The target is large ribosomal subunit protein bL21 from Spirochaetia.

Target sequence: MTVMQAVIQVGGKQYRVAQDTVFFAELTGTEPGKDLTINEVLSVSGNGQIKVGQPFLSGASVTAKVVEEVKGPKIVGVFYRTKKHNHRKWGHRQSYHKLQVTSIKA

Starting nanobody, numbered sequentially along its chain: EVQLVESGGGVVQPGGSLRLSCAASGFTVRSGAMYWYRQAAGIERELIAAIYSSGSTDYVDSVKGRFTISRDNSENTMYLQMNSLRAEDTGLYYCARKLIILFPGYDEDDFDSWGQGTLVTVSS

This is the structural model for those sequences.
Amino acid sequence: MTVMQAVIQVGGKQYRVAQDTVFFAELTGTEPGKDLTINEVLSVSGNGQIKVGQPFLSGASVTAKVVEEVKGPKIVGVFYRTKKHNHRKWGHRQSYHKLQVTSIKA
Amino acid sequence: EVQLVESGGGVVQPGGSLRLSCAASGFTVRSGAMYWYRQAAGIERELIAAIYSSGSTDYVDSVKGRFTISRDNSENTMYLQMNSLRAEDTGLYYCARKLIILFPGYDEDDFDSWGQGTLVTVSS
Repeated sequence: MTVMQAVIQVGGKQYRVAQDTVFFAELTGTEPGKDLTINEVLSVSGNGQIKVGQPFLSGASVTAKVVEEVKGPKIVGVFYRTKKHNHRKWGHRQSYHKLQVTSIKA
Repeated sequence: EVQLVESGGGVVQPGGSLRLSCAASGFTVRSGAMYWYRQAAGIERELIAAIYSSGSTDYVDSVKGRFTISRDNSENTMYLQMNSLRAEDTGLYYCARKLIILFPGYDEDDFDSWGQGTLVTVSS
């Protein structure tokens, strides 16, 4: 028995996920509190099997709950000590949806 | 500071039962997937059971129907009920937490936490 994993594409980015993986994607069209179904599944592995799509596996899907909208991490000083005196509070943080994978259908 | 502490291991006769506990601190047991592994002498640690935040479960075929994974959110504890024990179930049993957090453009963060294990010996 191995943990089932999938490689999915969301917002032009790829993520390797298992059930309960938390990931952050660009804002989806789905509101927080709702489920997002992801049909762009590149591969599924686990239970002694590997299935790979060309580019996507037909019939495969991953469901994720859209938990909330959050700001991503700021870029805080690119260098250790030389940049810590130049931290600023006015920086911009990109918004993301926090998602948690609830199921993987192979 | 995540901690996992297993207990409930011991010596039991074939056909007997044990209930293992995995007391958790530093996180909520319902927040993500949790696992039971076992390690017999001379063998790599094997995954035997999983419980997910949804409450769904998975088992390796060799324990299916005999073992039941569960959790108690009020006690922040995961359990493994082991029935109809066999000599081949002898080993060190570990609970584990796996939480993967992914951001675009950043390295993936794996949060694997393990207990120290509890010994189960099935012998006549």

Every structure and binding effect here is computed rather than measured.

## Candidate 1

Problem: What does D58E+I100T+L102I+E108P do to the starting nanobody?

Solution: Predicted affinity is much higher, and this becomes the running best. In the binder's CDR3, Thr100 and Ile102 keep their predecessors' backbone hydrogen bonds to the target strand, and Ile102 still lies against target Tyr15, Thr21 and Phe23. Both are beta-branched, which may suit an extended backbone. Binder Glu58 stays on target Met1, while binder Pro108 has no steady partner. Elsewhere, binder Ile101, Phe103 and Tyr106 gain target Val22, Ile75 and Phe79, respectively. No single substitution can take the credit.

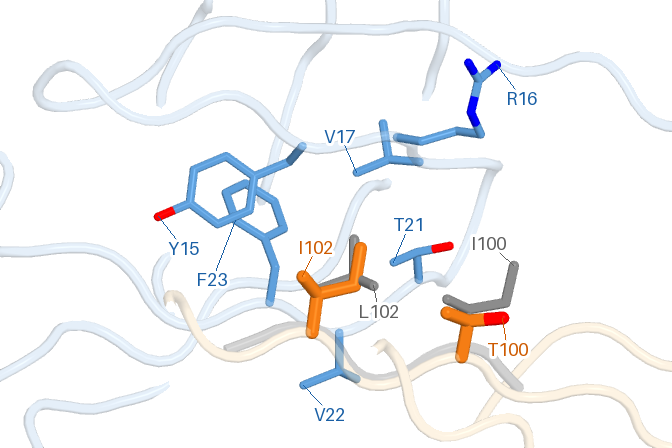
L102I+I100T near target Tyr15, Thr21 and Phe23, with old side chains gray, new ones orange and target residues blue. Here and below, any dashes link polar atoms that lie close in one sampled model; only those that persist from model to model count as bonds in the text.

## Candidate 2

Problem: How does Y52Q+I101W fare?

Solution: It is far less likely to bind, by the model, and cannot be placed reliably. In CDR2, binder Tyr52 loses the ring that rests on target Gln19 and Asp20, and tryptophan may crowd target Val22 and Phe24.

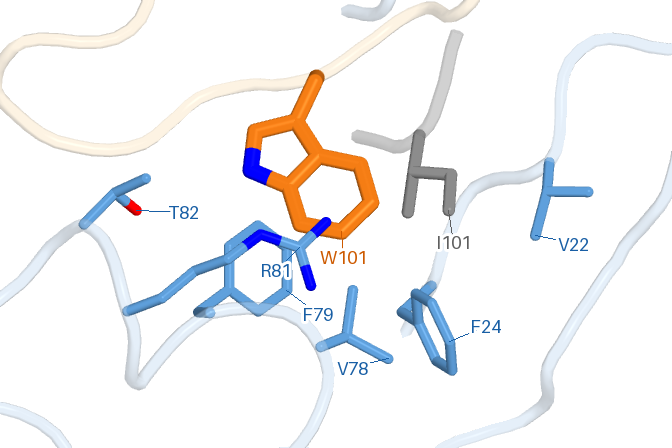
I101W laid onto the earlier pose, near target Val22 and Phe24.

## Candidate 3

Problem: What follows from F103L+P104V+D107W+D109Y, all in CDR3?

Solution: Predicted affinity is much lower. Binder Phe103 spans target Phe24, Ile75 and Tyr96, whereas leucine keeps only Phe24. Binder Val104 trades proline's contacts with target Lys13, Tyr15 and Phe24 for Tyr96. Neither new aromatic residue finds a lasting partner.

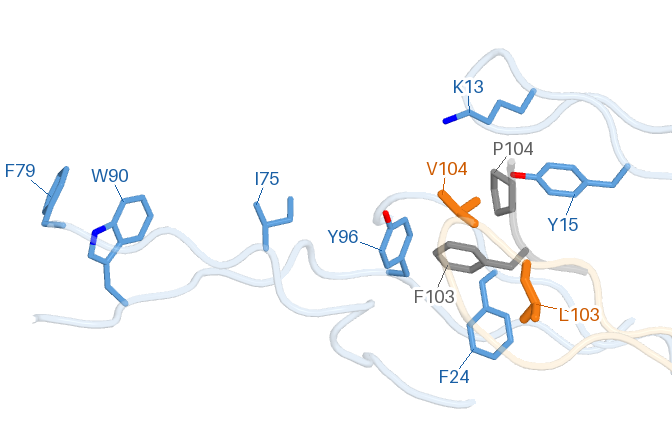
F103L+P104V near target Phe24, Ile75 and Tyr96.

## Candidate 4

Problem: Does A50V+Y52F+I102V+F111L help or hurt?

Solution: It is predicted to destabilize the complex greatly. The binder shifts, and its shorter Val102 retains only target Tyr15, losing the backbone bonds to target Val22 and Phe24. New contacts from binder Phe52 to target Val3 and binder Leu111 to target Phe79 apparently cannot compensate.

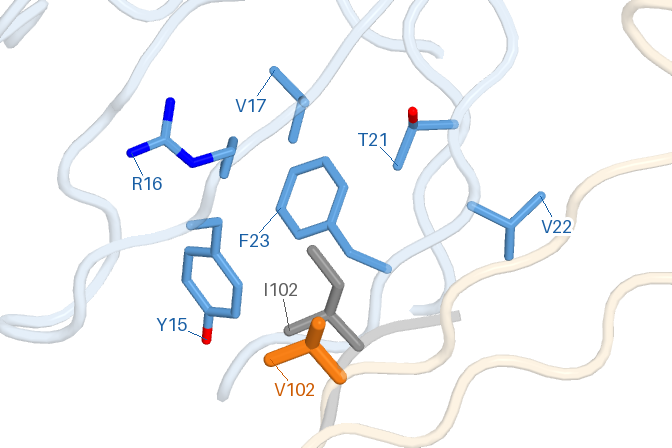
I102V near target Tyr15, Thr21 and Phe23.

## Candidate 5

Problem: What happens with S31F+G32R+S56Y+F103H?

Solution: These substitutions are expected to reduce affinity sharply, and no dependable pose emerges. Bulk in CDR1 may crowd target Asp20 and Gln100. The binder also loses Ser56, which hydrogen-bonds to target Gln19, and histidine is more polar than the ring it replaces beside target Phe24.

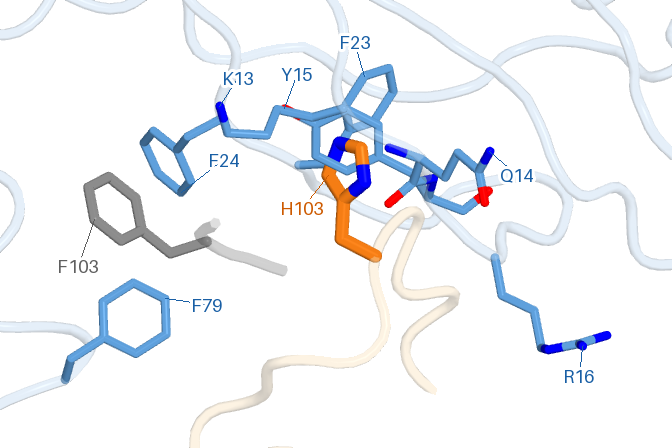
F103H laid onto the earlier pose, near target Phe24 and Phe79.

## Candidate 6

Problem: How about G32K+A33V in CDR1?

Solution: The pair is predicted to be severely damaging, leaving the binder's placement uncertain. In the running best, binder Ala33 sits against target Asp20 and hydrogen-bonds to it through the backbone. So close an approach may leave little room for larger residues.

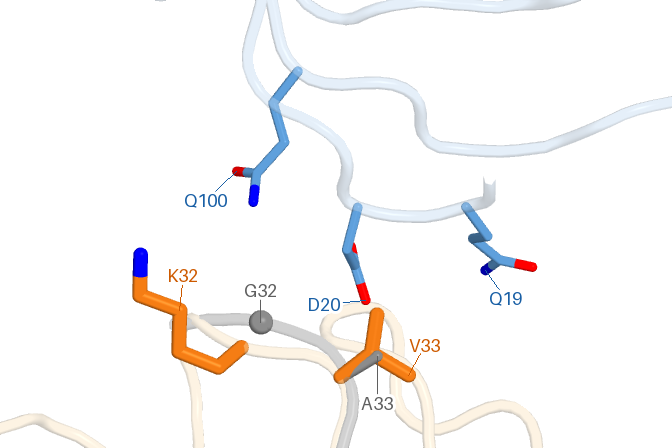
G32K+A33V laid onto the earlier pose, near target Gln19, Asp20 and Gln100.

## Candidate 7

Problem: Where does A33P+L99P+Y106E+D107E lead?

Solution: Predicted affinity is far lower, with no trustworthy pose. Proline lacks an amide hydrogen, so it could break the backbone bond between binder Ala33 and target Asp20, while L99P may distort CDR3. Binder Tyr106 also loses the ring that meets target Phe79, but the separate effects are unknown.

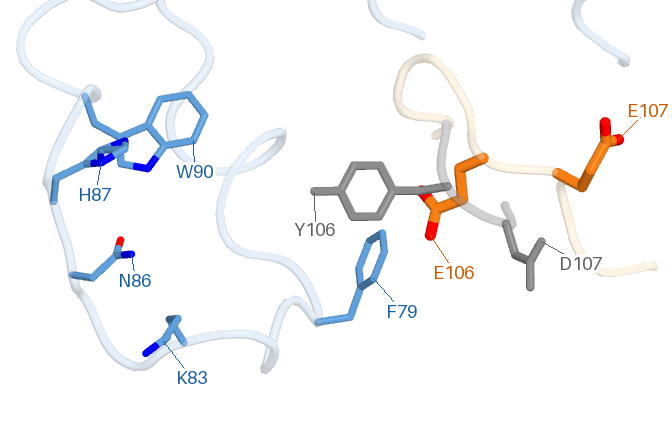
Y106E+D107E near target Phe79, Asn86 and Trp90.

## Candidate 8

Problem: What should we expect from Y52N+E58I+I101Y+P104I?

Solution: The model finds binding much less likely and settles on no pose. Removing the rings of binder Tyr52, beside target Gln19, and binder Pro104, beside target Phe24, may cost both packing and loop shape.

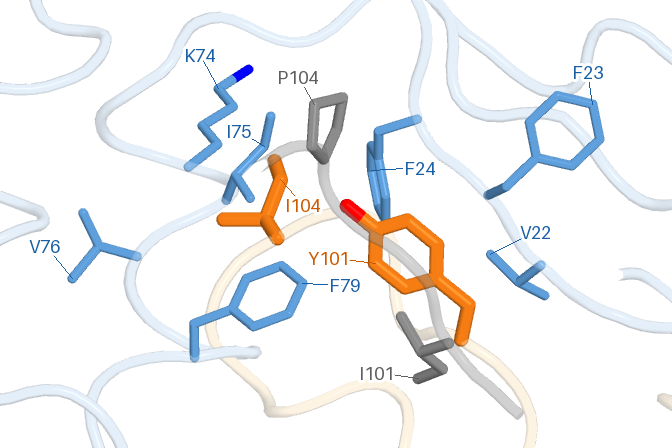
I101Y+P104I laid onto the earlier pose, near target Val22, Phe24 and Ile75.

## Candidate 9

Problem: How does the complex respond to I101Y+F103R+Y106R+D109E?

Solution: The set is predicted to destabilize it strongly, and its geometry is unresolved. A plausible cause is binder Arg103, which brings charge to where phenylalanine covers the hydrophobic target residues Phe24 and Ile75.

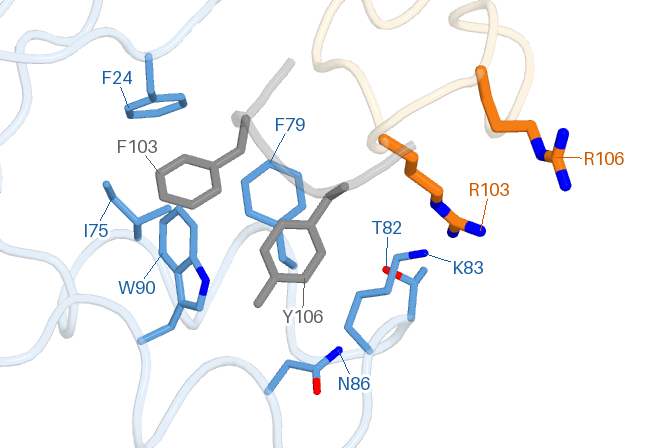
F103R+Y106R laid onto the earlier pose, near target Phe24, Ile75 and Phe79.

## Candidate 10

Problem: Which way does G32N+Y35L+S53K+Y106H move predicted affinity?

Solution: It is much lower, without a reliable pose. Binder Ser53 hydrogen-bonds to target Asp20 through both backbone and side chain, and lysine, despite its complementary charge, may be too long to copy this. Binder Tyr35 also loses the ring that touches target Val3.

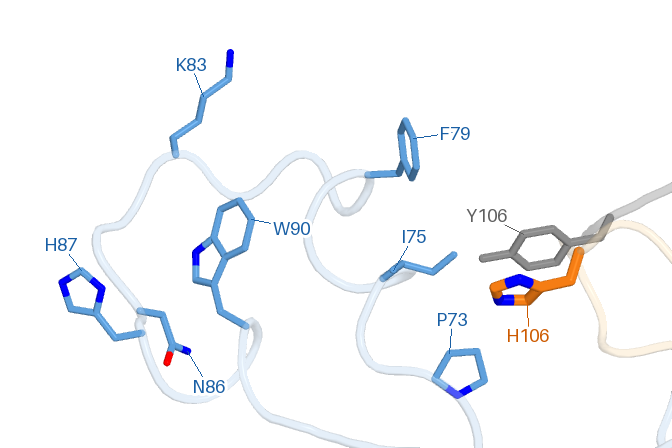
Y106H near target Phe79, Asn86 and Trp90.

## Candidate 11

Problem: What comes of Y106E+D109E in CDR3?

Solution: The pair is expected to enhance affinity greatly and is carried into the running best. Binder Glu106 gives up tyrosine's contact with target Phe79 and only grazes target Asn86 and Trp90, while binder Glu109 has no steady contact. The gain may be indirect: binder Pro104 now rests on target Ile75 and Trp90 and forms a backbone hydrogen bond to the latter. Both substitutions appear in earlier losing sets, so a group's result need not describe each member.

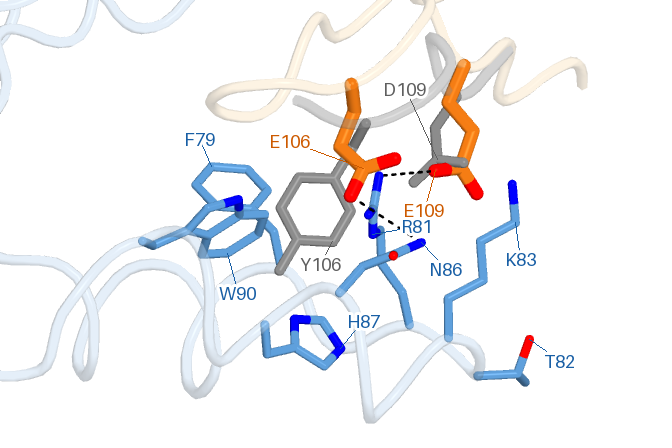
Y106E+D109E near target Phe79, Asn86 and Trp90.

## Candidate 12

Problem: Is Y52E+S53Y+S54Y+F103Y a gain or a loss?

Solution: It is predicted to be highly damaging and yields no credible pose. The binder's CDR2 loses serines that hydrogen-bond to target Gln19 and Asp20, and its new glutamate may repel that aspartate. Binder Tyr103 adds a hydroxyl where phenylalanine meets target Phe24, Ile75, Phe79 and Trp90.

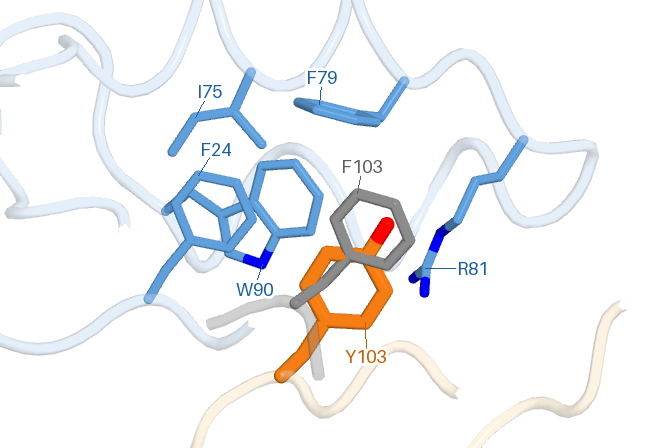
F103Y laid onto the earlier pose, near target Phe24, Ile75, Phe79 and Trp90.

## Candidate 13

Problem: What is the effect of V29I+I102L+E106R+D110E?

Solution: Predicted affinity is far lower. Binder Leu102 keeps isoleucine's contacts, and positions 29 and 110 remain unengaged. However, binder Arg106 now brushes target Pro73, binder Phe103 trades target Phe79 and Trp90 for Pro73 and Tyr96, and binder Pro104 leaves target Ile75. The charge reversal may redirect the loop.

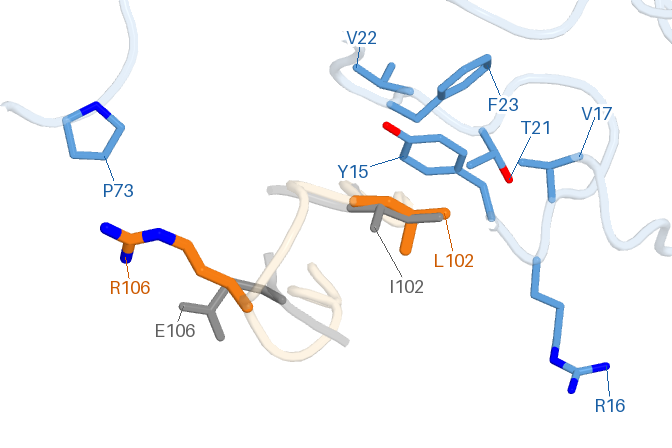
I102L+E106R near target Tyr15, Phe23 and Pro73.

## Candidate 14

Problem: How does E58I+I102W compare with the running best?

Solution: By the model it is much less likely to bind, and its position is unclear. Binder Glu58 only skims target Met1, so suspicion falls on tryptophan, probably too large for isoleucine's place among target Tyr15, Thr21 and Phe23.

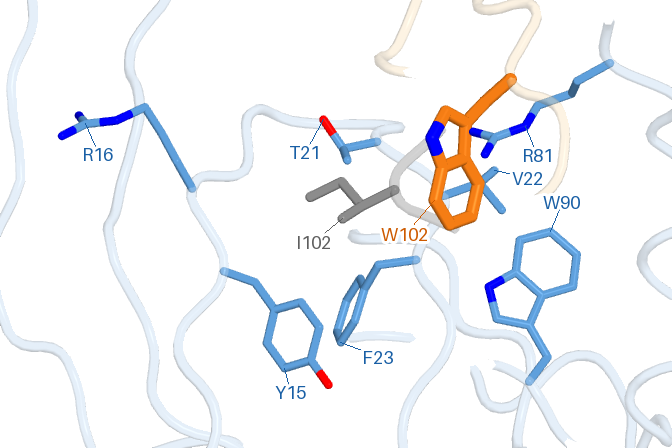
I102W laid onto the earlier pose, near target Tyr15, Thr21 and Phe23.

## Candidate 15

Problem: What does Y52R+S56R+L99S+I102V bring?

Solution: It is expected to reduce affinity substantially. Binder Val102 keeps the backbone bonds this time but again misses target Thr21. In CDR2, Arg52 lies against target Gln19 and Asp20, yet binder positions 54 and 56 lose their hydrogen bonds to Gln19, suggesting that long side chains fit poorly here.

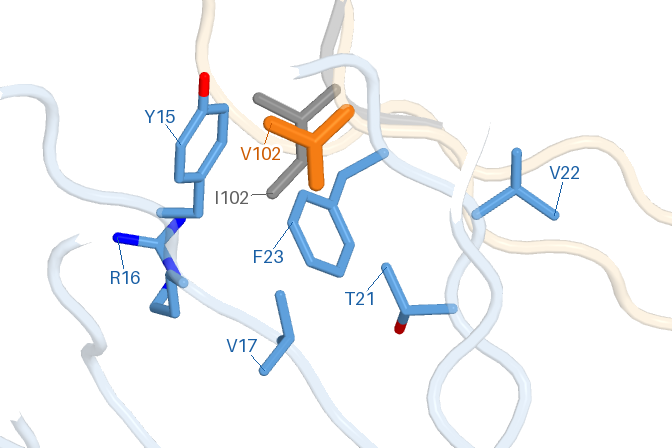
I102V near target Tyr15, Thr21 and Phe23.

## Candidate 16

Problem: What would you predict for S31T+T100G+I102L+P104I?

Solution: The combination is predicted to destabilize the complex severely, and no firm pose results. Binder Gly100 has no side chain to set against target Thr21, and replacing binder Pro104 may loosen the turn that meets target Ile75 and Trp90.

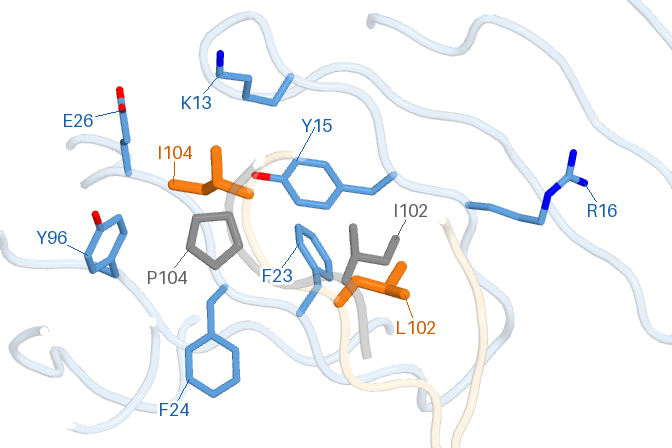
I102L+P104I near target Tyr15, Phe24 and Tyr96.

## Candidate 17

Problem: How does V29I+I101Y turn out?

Solution: Predicted affinity is lower. Binder Tyr101 keeps target Val22 and adds Phe24, while binder position 29 makes no steady contact before or after. The contacts do not explain the decline.

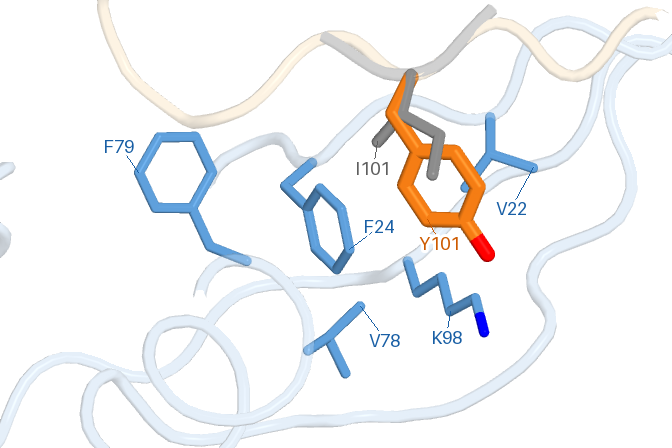
I101Y near target Val22 and Phe24.

## Candidate 18

Problem: What results from T28P+T100V+I102L+E106R?

Solution: This set is predicted to be very damaging. Binder Leu102 holds its contacts, but binder Val100, though shaped like threonine, loses the backbone bond to target Val22. As in the previous E106R candidate, binder Phe103 leaves target Phe79 and Trp90, and here binder Pro104 also loses its hydrogen bond to that tryptophan.

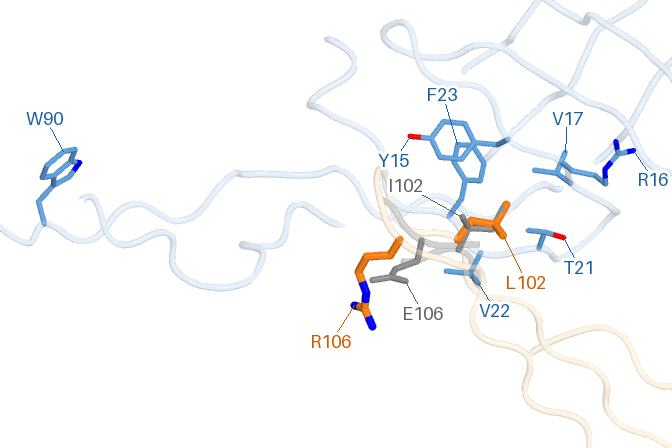
I102L+E106R near target Tyr15, Phe23 and Trp90.

## Candidate 19

Problem: What do the two tryptophans of T100W+I102W do?

Solution: They are expected to reduce affinity steeply. Both reach target Arg16, but both lose their backbone bonds to target Val22. The binder shifts, and its Ser54 and Ser56 lose their bonds to target Gln19. The bulk probably pushes CDR3 out of alignment with the strand.

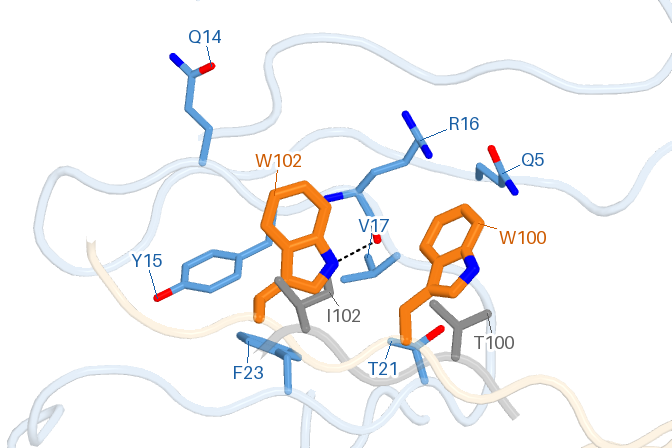
T100W+I102W near target Gln5, Tyr15, Arg16 and Phe23.

## What the target wants

The overall best is candidate 11, carrying D58E+I100T+L102I+Y106E+E108P+D109E, with a confidently modelled interface and much higher predicted affinity than the start.

Its sequence: EVQLVESGGGVVQPGGSLRLSCAASGFTVRSGAMYWYRQAAGIERELIAAIYSSGSTEYVDSVKGRFTISRDNSENTMYLQMNSLRAEDTGLYYCARKLTIIFPGEDPEDFDSWGQGTLVTVSS

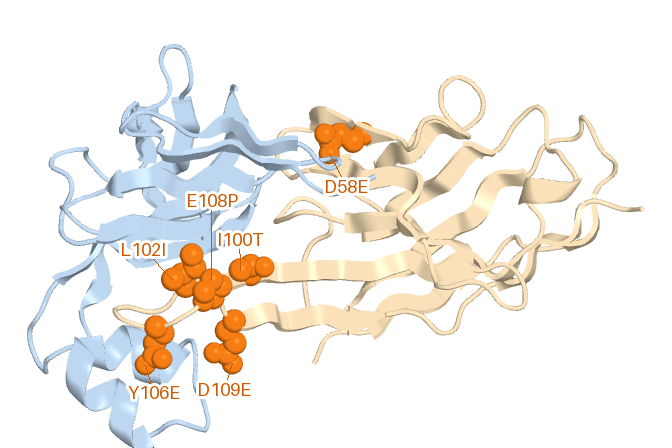
The whole final complex, with the target pale blue, the binder pale orange and side chains that differ from the start as orange spheres.

The predictions favor a CDR3 whose backbone pairs with target Val22 and Phe24, using moderately sized, beta-branched residues: binder Thr100, Ile101 and Ile102. Next, they favor a nonpolar ring and a rigid turn, binder Phe103 and Pro104, against the hydrophobic patch around target Phe24, Ile75 and Trp90, with glutamates at binder positions 106 and 109 perhaps helping indirectly.

Around target Gln19 and Asp20, they favor the binder's small Gly32 and Ala33, aromatic Tyr52, and hydrogen-bonding serines at 53, 54 and 56. They disfavor bulk at those small positions, tryptophan at 100 to 102, arginine at 106, and replacement of Phe103 or Pro104. Because every candidate combines substitutions, each preference remains an inference.